# Side-chain substitutions in a nanobody against a C-type lectin domain

The target is a C-type lectin domain-containing protein from Unidentata. Its site comprises a glutamine-rich stretch of helix and neighbouring strands and loops.

Target sequence: MGTAAYIIVALSFFGHWSGSPSAAAEDSIEGPSSPCPTDWLFYEGSCYGYFSDRKCWKEAEEECQQQGSHLASILTKKECCRLRRYLSRFRPDGDVWIGLHNIAKTPGSTSWQWSDGLIADHTQWSTGQPNNHGKTGEWCVELWRTTGFRKWNDELCSRKNSYVCKYEAEMSAAENDCE

Starting nanobody: QVQLQESGGGLVQPGSSLRLSCAASGFSFYYSAMHWVRQAPGKGPEWVSIIFGITGRANYATSVKGRFSISRDNPSKTLYLQMNSLRPEDSAVYYCARHRGGYFLPNNVEELFAYRGQGTQVTVSS

Predicted complex (target, then binder):
């Protein structure tokens, strides 16, 4: 369970993205085919990385932060679709943590927030969700595998899932040192 | 057990360069974000720089940006801080620290200080 799974992804990292050309002598605008690490998805300015190790939600968020990222926010249906296609390449055998969580610190209070601080306006809850299991406390959101990761479910944050991290790619990811 | 050992400090003149090292063991160095923090006599700790794990991205305090460069060598589990154009105000004990907990916040430097090594003294004086 703690064994890191090898992630097999097409080697498009050094392939050509529609990016800046040539890295000629650090003086030209040439980037790698992706501004993201190897095997990470680049989509609309963000990088996404799947991690097969199963962690409780808080540990997963902490691991994402070790990479300068957070558990992934999903702000649009298109983003969810692209992320789900990326995830399907790894064939996860369980649900996948994303960054939405309930920070209800008081009885009866429920407020969903992304761990990266973005506004949680878009949701894709599965039928009957969220249900909070009728309790106060910490509730966390997973992409539900049985829906092909199209729909979300709230779950006990202590459950161990694989997870996906996201960060905003830097505009100068392909920039060479001029000096 | 987590161990961090800083080295490379010394007494130098203004404008000089130094390279600090931090030998790490007892944790997954490759996946861990690492910091440099410094403390001058009679002052609180000051965050200097961070380098993230797999992504290798780095960030710097404004007081050192452009003069200092953080790097890591994952095979040797060693963190580095290249310090150029040193100034008297850079004089401090320098510590490496393993990143713990959530995202860096203004008050997190005190928490980082708890996870530091033993430190290496840098003195910049004419």
């Amino acid at each position: 369970m703690g064994t890191a799974a090898y992630i097999i992804v097409a080697l498009s990292f050094f392939g050509h993205w529609s990016g800046s050309p040539s890295a000629a002598a650090e003086d030209s605008i040439e980037g790698p085919s992706s501004p993201c690490p190897t095997d990470w998805l680049f989509y609309e300015g963000s990088c996404y990385g799947y991690f097969s190790d199963r962690k409780c939600w808080k540990e997963a968020e902490e691991e994402c932060q070790q990479q300068g990222s957070h558990l992934a926010s999903i702000l649009t249906k298109k983003e969810c679709c692209r992320l789900r296609r990326y995830l399907s390449r790894f064939r996860p055998d369980g649900d996948v943590w994303i960054g939405l969580h309930n920070i209800a610190k008081t009885p009866g209070s429920t407020s969903w927030q992304w761990s990266d601080g973005l506004i949680a306006d878009h949701t894709q809850w599965s039928t009957g969700q969220p249900n909070n299991h009728g309790k106060t406390g910490e509730w966390c959101v997973e992409l539900w595998r049985t829906t092909g990761f199209r729909k979300w479910n709230d779950e006990l944050c202590s459950r161990k899932n694989s997870y996906v991290c996201k960060y905003e790619a830097e505009m100068s990811a392909a920039e060479n040192d001029c000096e | 057990q987590v161990q961090l050992q800083e080295s490379g400090g010394g007494l130098v003149q203004p404008g000089s360069s130094l390279r600090l090292s931090c030998a790490a063991s007892g944790f997954s160095f490759y996946y861990s974000a690492m910091h440099w923090v410094r403390q001058a006599p009679g002052k609180g700790p000051e965050w200097v720089s961070i380098i993230f794990g797999i992504t290798g991205r780095a960030n710097y305090a404004t007081s050192v940006k452009g003069r200092f460069s953080i790097s890591r060598d994952n095979p040797s589990k060693t963190l580095y801080l290249q310090m150029n154009s040193l100034r008297p105000e850079d004089s401090a004990v320098y510590y490496c620290a393993r990143h713990r907990g959530g995202y860096f916040l203004p008050n997190n430097v005190e928490e980082l200080f708890a996870y530091r090594g033993q430190g290496t003294q840098v003195t910049v004086s004419s």

Residues are numbered sequentially along each chain, without an antibody numbering scheme. The nanobody's binding loops, CDR1, CDR2 and CDR3, gather around the target's helical Gln65, Gln66 and Gln67, while CDR2 also reaches target Gly68 in a loop and Phe51 and Tyr167 on strands. All structures and binding effects here are computed, not measured. Each design is built from, and compared with, the best so far, called the parent.

## 1. His99→Asn, Arg100→Pro and Glu111→Arg

In CDR3, His99 rests against target Gln66 and hydrogen-bonds to it through its own backbone, while Arg100 and Glu111 make no lasting contact. Predicted affinity after these substitutions stands below that of the parent.

No reliable pose emerges. Proline may distort the backbone beside position 99, but the three effects cannot be separated.

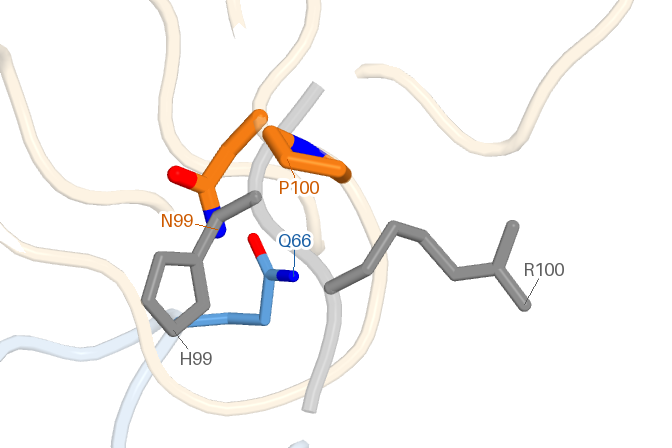
His99→Asn and Arg100→Pro near target Gln66, with old side chains gray, new ones orange and target residues blue. In every panel, a dashed line is a polar contact in that particular model; only those that persist from model to model count as bonds in the text.

## 2. Thr55→Ser

Thr55 in CDR2 hydrogen-bonds to the backbone of target Gln67 and lies against Gln67 and Tyr167. With serine, interaction with the target is predicted to be disfavoured.

The variant cannot be placed with confidence. Serine keeps the hydroxyl but lacks the methyl group, which probably supplies packing and orients the hydrogen bond.

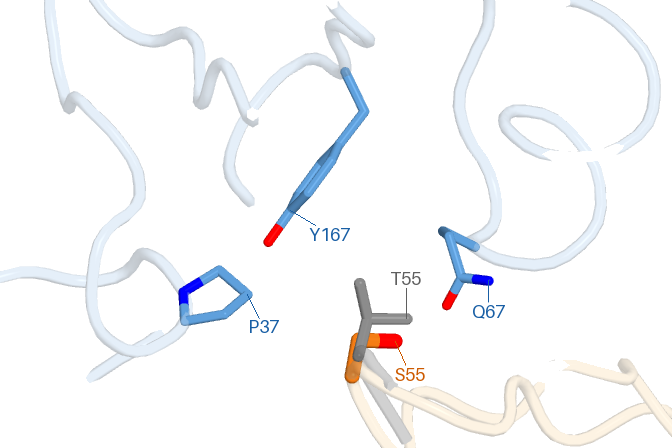
Thr55→Ser laid onto the parent's pose, with target Pro37, Gln67 and Tyr167.

## 3. Ala58→Lys

Ala58 in CDR2 has no regular partner on the target. In the prediction, the lysine variant performs better than the parent, and Lys58 is carried forward.

Lysine finds no regular partner either, so the contacts do not explain the gain.

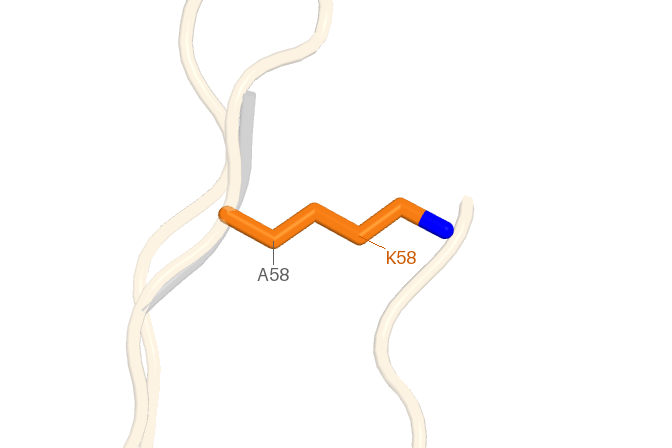
Ala58→Lys, with the old binder laid onto the new pose and no target residue close enough to draw.

## 4. Phe52→Arg

Phe52 in CDR2 covers target Gln66, Gln67 and Gly68, where the helix ends. Computed affinity after the substitution stands far below that of the parent.

The binding pose becomes uncertain. A flat ring likely suits this surface of amides and backbone better than a flexible, charged side chain that is costly to remove from water.

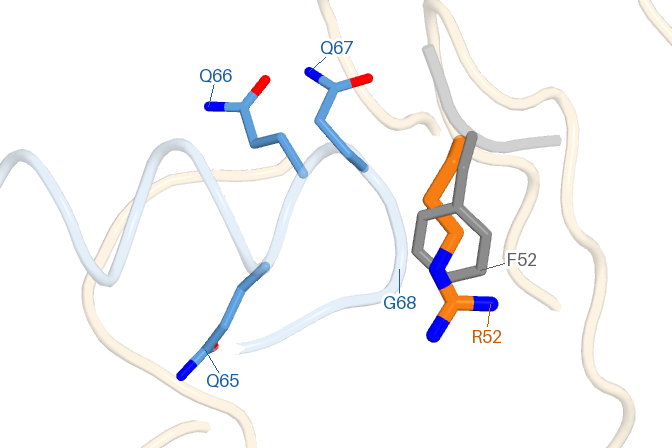
Phe52→Arg beside target Gln65, Gln66, Gln67 and Gly68.

## 5. Ile54→Leu

Ile54 in CDR2 contacts target Phe51 and Gln67, and its backbone hydrogen-bonds to the latter. Under the leucine variant, interaction is expected to be disfavoured.

No dependable pose is found. Since the two side chains match in size and are both hydrophobic, the loss suggests that shape matters, particularly isoleucine's branch next to the backbone.

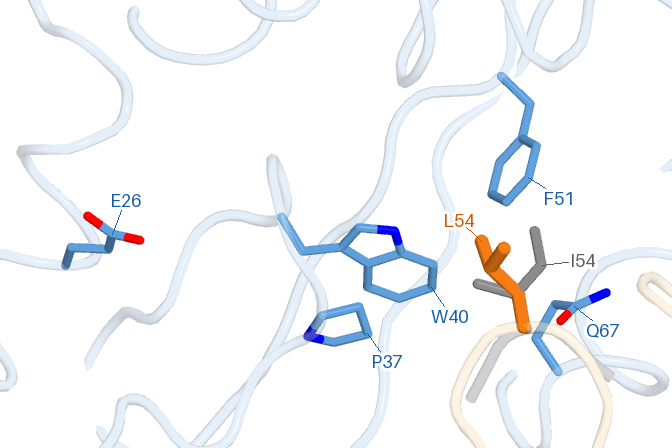
Ile54→Leu with target Pro37, Trp40, Phe51 and Gln67.

## 6. Tyr30→His

Tyr30 in CDR1 makes no sustained contact. Against the target, the modelled histidine variant performs on par with the parent, which is retained.

Histidine does not engage the target either, so the choice of ring appears to matter little.

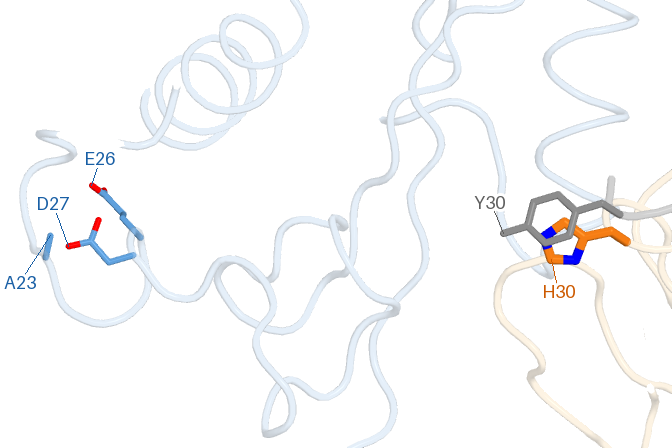
Tyr30→His with target Ala23, Glu26 and Asp27.

## 7. Tyr31→Lys

Tyr31 in CDR1 uses its backbone to hydrogen-bond to target Gln67. Predicted affinity after the substitution stands about level with that of the parent, and tyrosine stays.

The pose shifts, yet Lys31 keeps the bond. A main-chain interaction can survive a change of side chain, which may explain the tolerance.

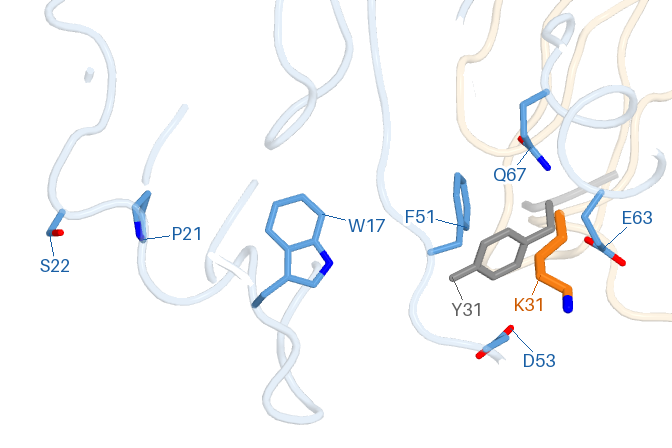
Tyr31→Lys with target residues including Phe51, Asp53, Glu63 and Gln67.

## 8. Tyr30→Lys, Thr55→Tyr and Gly101→Ser

In the current parent, Thr55 nestles among target Pro37, Trp40, Gln67 and Tyr167 and bonds to the Gln67 backbone. Binder Tyr30 has no stable contact, and Gly101 in CDR3 grazes target Glu62 and Gln66. With all three substitutions, interaction is predicted to be strongly disfavoured.

The complex has no trustworthy pose. Crowding by tyrosine at position 55 is a plausible cause, although this design does not isolate it.

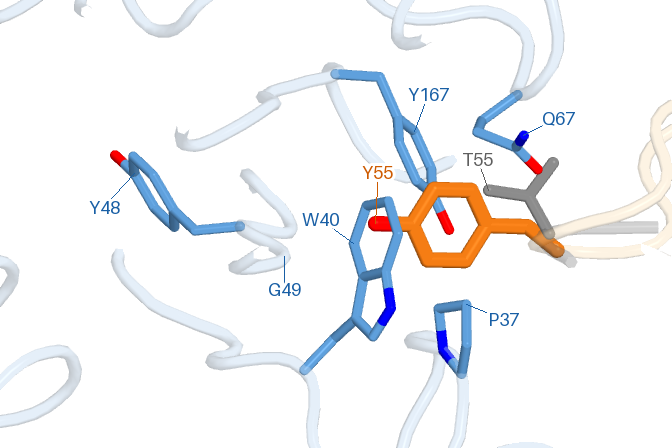
Thr55→Tyr laid onto the parent's pose, with target residues including Pro37, Trp40, Gln67 and Tyr167.

## 9. Gly101→Phe

Binder Gly101 only brushes Glu62 and Gln66 on the target helix. The phenylalanine variant is computed to perform worse than the parent.

The nanobody shifts, and the ring finds no lasting contact. Glycine may permit a loop conformation or close approach that a bulky residue hinders.

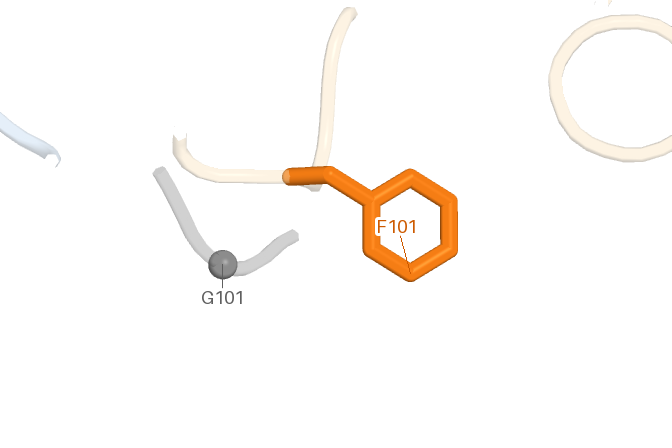
Gly101→Phe, with no target residue near enough to draw.

## 10. Tyr30→Ser

This substitution removes a CDR1 ring that has no consistent contact with the target. Expected affinity stands roughly level with that of the parent, so serine is not adopted.

Ser30 likewise has no steady partner. Elsewhere, binder Ile54 loses its contact with target Phe51, apparently at little cost.

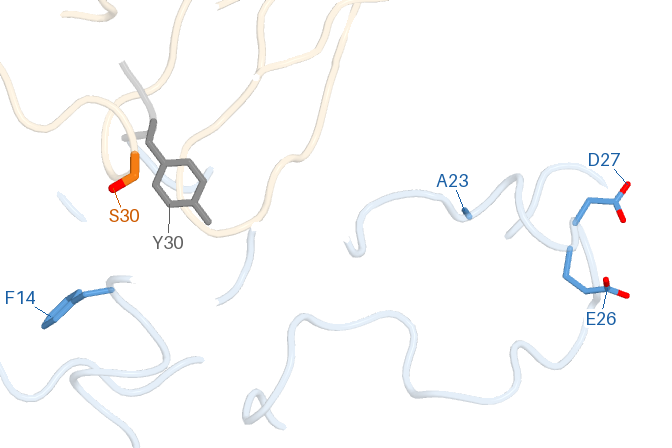
Tyr30→Ser with target Phe14, Ala23, Glu26 and Asp27.

## 11. Gly101→Tyr

Tyrosine replaces the CDR3 glycine that skims target Glu62 and Gln66. Under this variant, the modelled interaction is disfavoured.

In an altered pose, Tyr101 leans on target Glu62, and binder Arg57 gains a salt bridge to target Glu170. As with phenylalanine, losing glycine's small size or flexibility seems costly, here outweighing the added contacts.

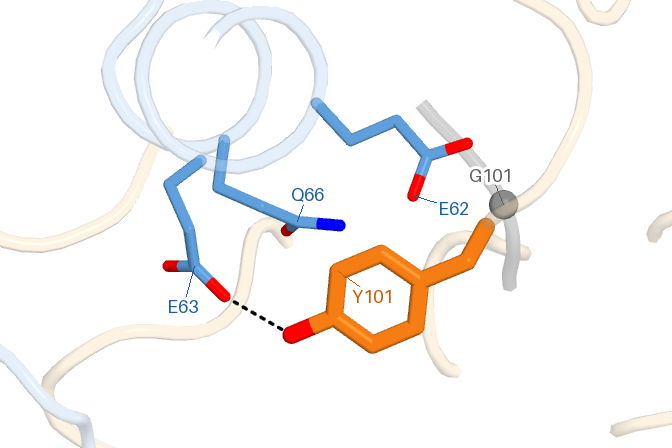
Gly101→Tyr beside target Glu62, Glu63 and Gln66.

## 12. Gly53→Thr

Gly53 in CDR2 shares a backbone-to-backbone hydrogen bond with target Gln66. The threonine variant is predicted to perform far worse than the parent.

No pose can be assigned reliably. Such a bond brings the main chains close together, probably leaving too little room for a branched side chain.

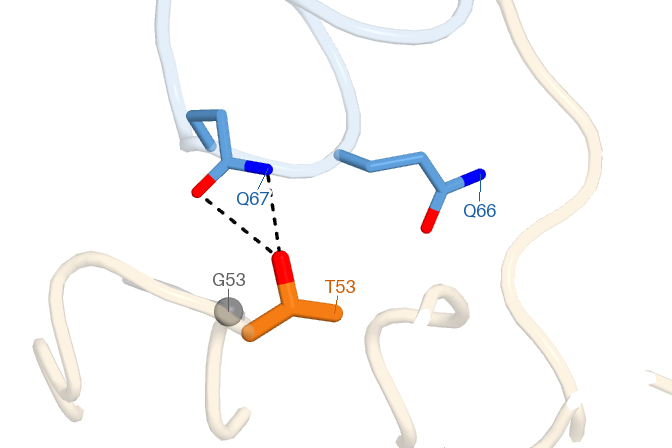
Gly53→Thr beside target Gln66 and Gln67.

## 13. Thr55→Ser with Lys58 present

The substitution of design 2 recurs in the current parent, whose Thr55 touches target Pro37, Trp40, Gln67 and Tyr167 and bonds to the Gln67 backbone. Computed affinity with serine stands far below that of the parent.

The pose is again unresolved. Both serine designs suggest that a hydroxyl alone is insufficient, and that threonine's methyl group helps fill this largely nonpolar patch.

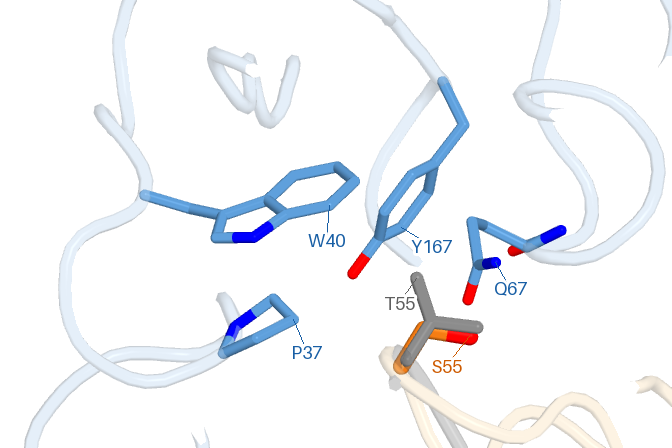
Thr55→Ser laid onto the parent's pose, with target Pro37, Trp40, Gln67 and Tyr167.

## 14. Tyr30→Ser, Arg100→Val and Ala114→Asp

Arg100 in CDR3 lightly touches target Gln66, while Tyr30 in CDR1 and Ala114 in CDR3 lack persistent contacts. Under this variant, interaction is expected to be largely unaffected, and the parent stays.

The pose moves, but Val100 still grazes target Gln66, and the other two positions remain unengaged. These side chains seem peripheral, though opposing effects could cancel.

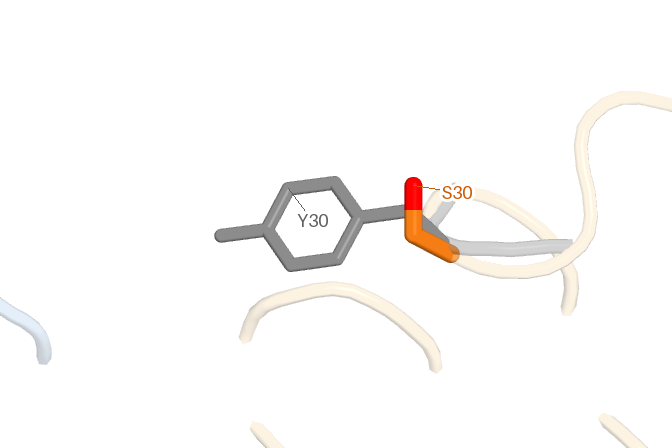
Tyr30→Ser, with the old binder laid onto the new pose and no target residue within drawing range.

## 15. Ser32→Tyr

Ser32 in CDR1 makes only glancing contact with target Gln66. In the prediction, the tyrosine variant performs worse than the parent.

Tyr32 presses against that glutamine, and the nanobody moves. Because target Gln66 already bonds to binder Ala33, Gly53 and His99, the added bulk may strain the existing arrangement.

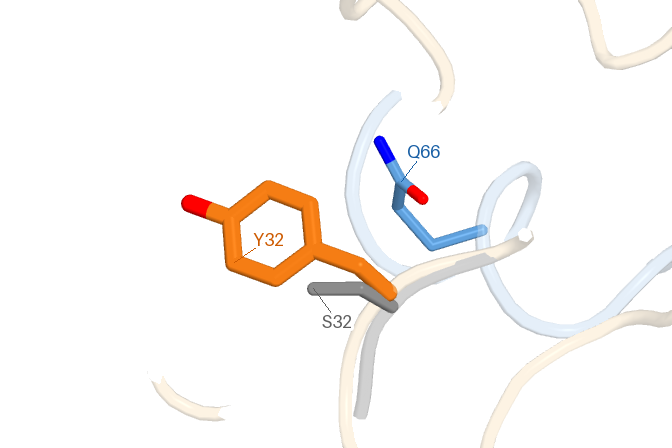
Ser32→Tyr beside target Gln66.

## 16. Arg57→Leu

Arg57 in CDR2 hydrogen-bonds to the backbone of target Gly68 and lies against target Tyr167. Predicted affinity after the substitution stands above that of the parent, and Leu57 is carried forward.

The pose adjusts, and leucine keeps the Tyr167 contact without the hydrogen bond. A compact hydrophobic side chain plausibly meets the ring at a lower cost in desolvation and lost flexibility.

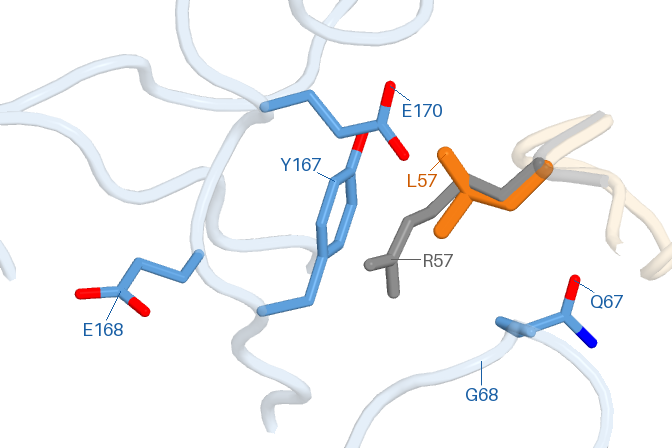
Arg57→Leu with target Gln67, Gly68, Tyr167, Glu168 and Glu170.

## 17. His99→Gln

The backbone of His99 in CDR3 hydrogen-bonds to target Gln66. With glutamine, interaction is predicted to be favoured, and this design becomes the parent.

Gln99 preserves the bond in a shifted pose, and the backbone of binder Gly101 now also bonds to target Gln66. The benefit may be indirect, with glutamine letting the loop settle against the helix.

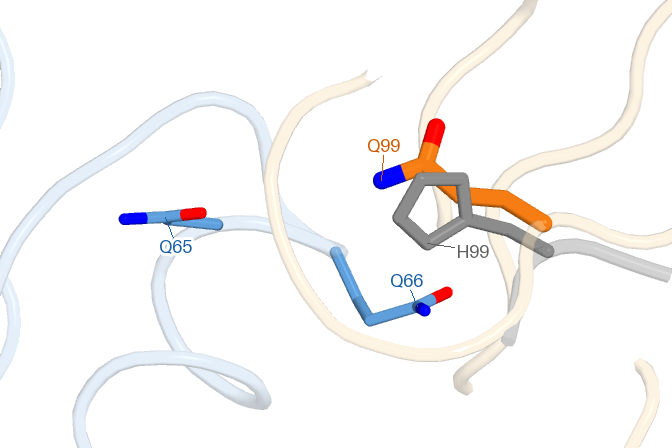
His99→Gln beside target Gln65 and Gln66.

## 18. Tyr31→Arg, Arg100→Val and Tyr103→Lys

Binder Tyr31 bonds through its backbone to target Gln67, and binder Arg100 brushes target Gln66. Tyr103 in CDR3 rests on target Gln65 and bonds to it through its own backbone. The modelled variant performs better than the parent, and all three substitutions are kept.

The pose shifts while preserving those bonds and the light touch at position 100. Arg31 lies against target Phe51 and forms a salt bridge with target Asp53, Lys103 gives up the packing on Gln65, and binder Ile54 gains contact with target Trp40. The salt bridge, which lysine does not make in design 7, is an attractive explanation, but no substitution can be credited alone.

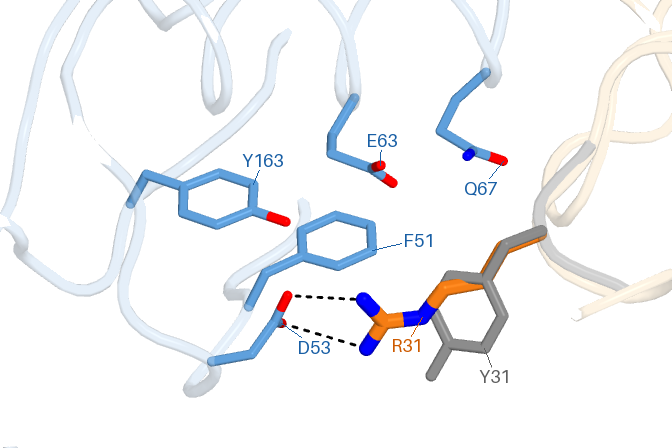
Tyr31→Arg with target Phe51, Asp53, Glu63, Gln67 and Tyr163.

## What the target wants from a binder

Design 18 is the best overall, carrying Tyr31→Arg, Arg57→Leu, Ala58→Lys, His99→Gln, Arg100→Val and Tyr103→Lys. It is predicted to bind far better than the starting nanobody, and its interface is modelled with confidence.

Final sequence: QVQLQESGGGLVQPGSSLRLSCAASGFSFYRSAMHWVRQAPGKGPEWVSIIFGITGLKNYATSVKGRFSISRDNPSKTLYLQMNSLRPEDSAVYYCARQVGGKFLPNNVEELFAYRGQGTQVTVSS

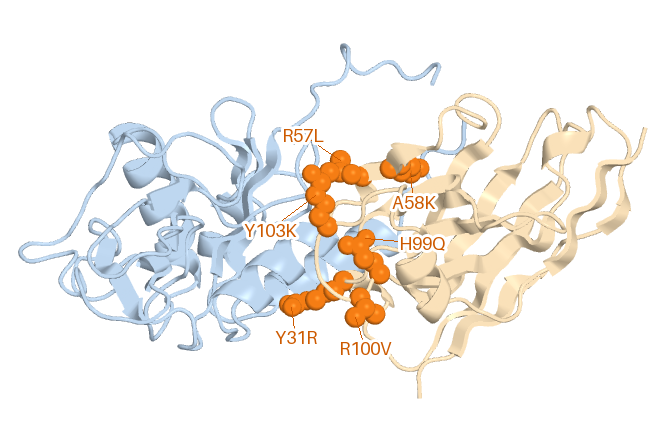
The final complex, with the target pale blue, the binder pale orange and side chains that differ from the start as orange spheres.

The predictions favour a binder that presents its backbone to the target's helical glutamines. Binder positions 33, 53, 99 and 101 bond to target Gln66, positions 31 and 54 to Gln67, and position 103 to Gln65.

Side-chain preferences appear strictest in CDR2: an aromatic ring at 52, glycine at 53, and the β-branched Ile54 and Thr55 against the patch formed by target Pro37, Trp40, Phe51 and Tyr167. Hydrophobic leucine is favoured at binder position 57, glutamine at 99 and, for no evident structural reason, lysine at 58. Arginine at 31 complements target Phe51 and Asp53, though it is tested only alongside binder Val100 and Lys103. Position 30 tolerates histidine or serine.

The predictions argue against large rings at binder positions 32 and 101, arginine at 52, threonine at 53, and even the conservative changes to leucine at 54 and serine at 55. Added contacts seem useful only when they preserve the close fit of the loops around the helix.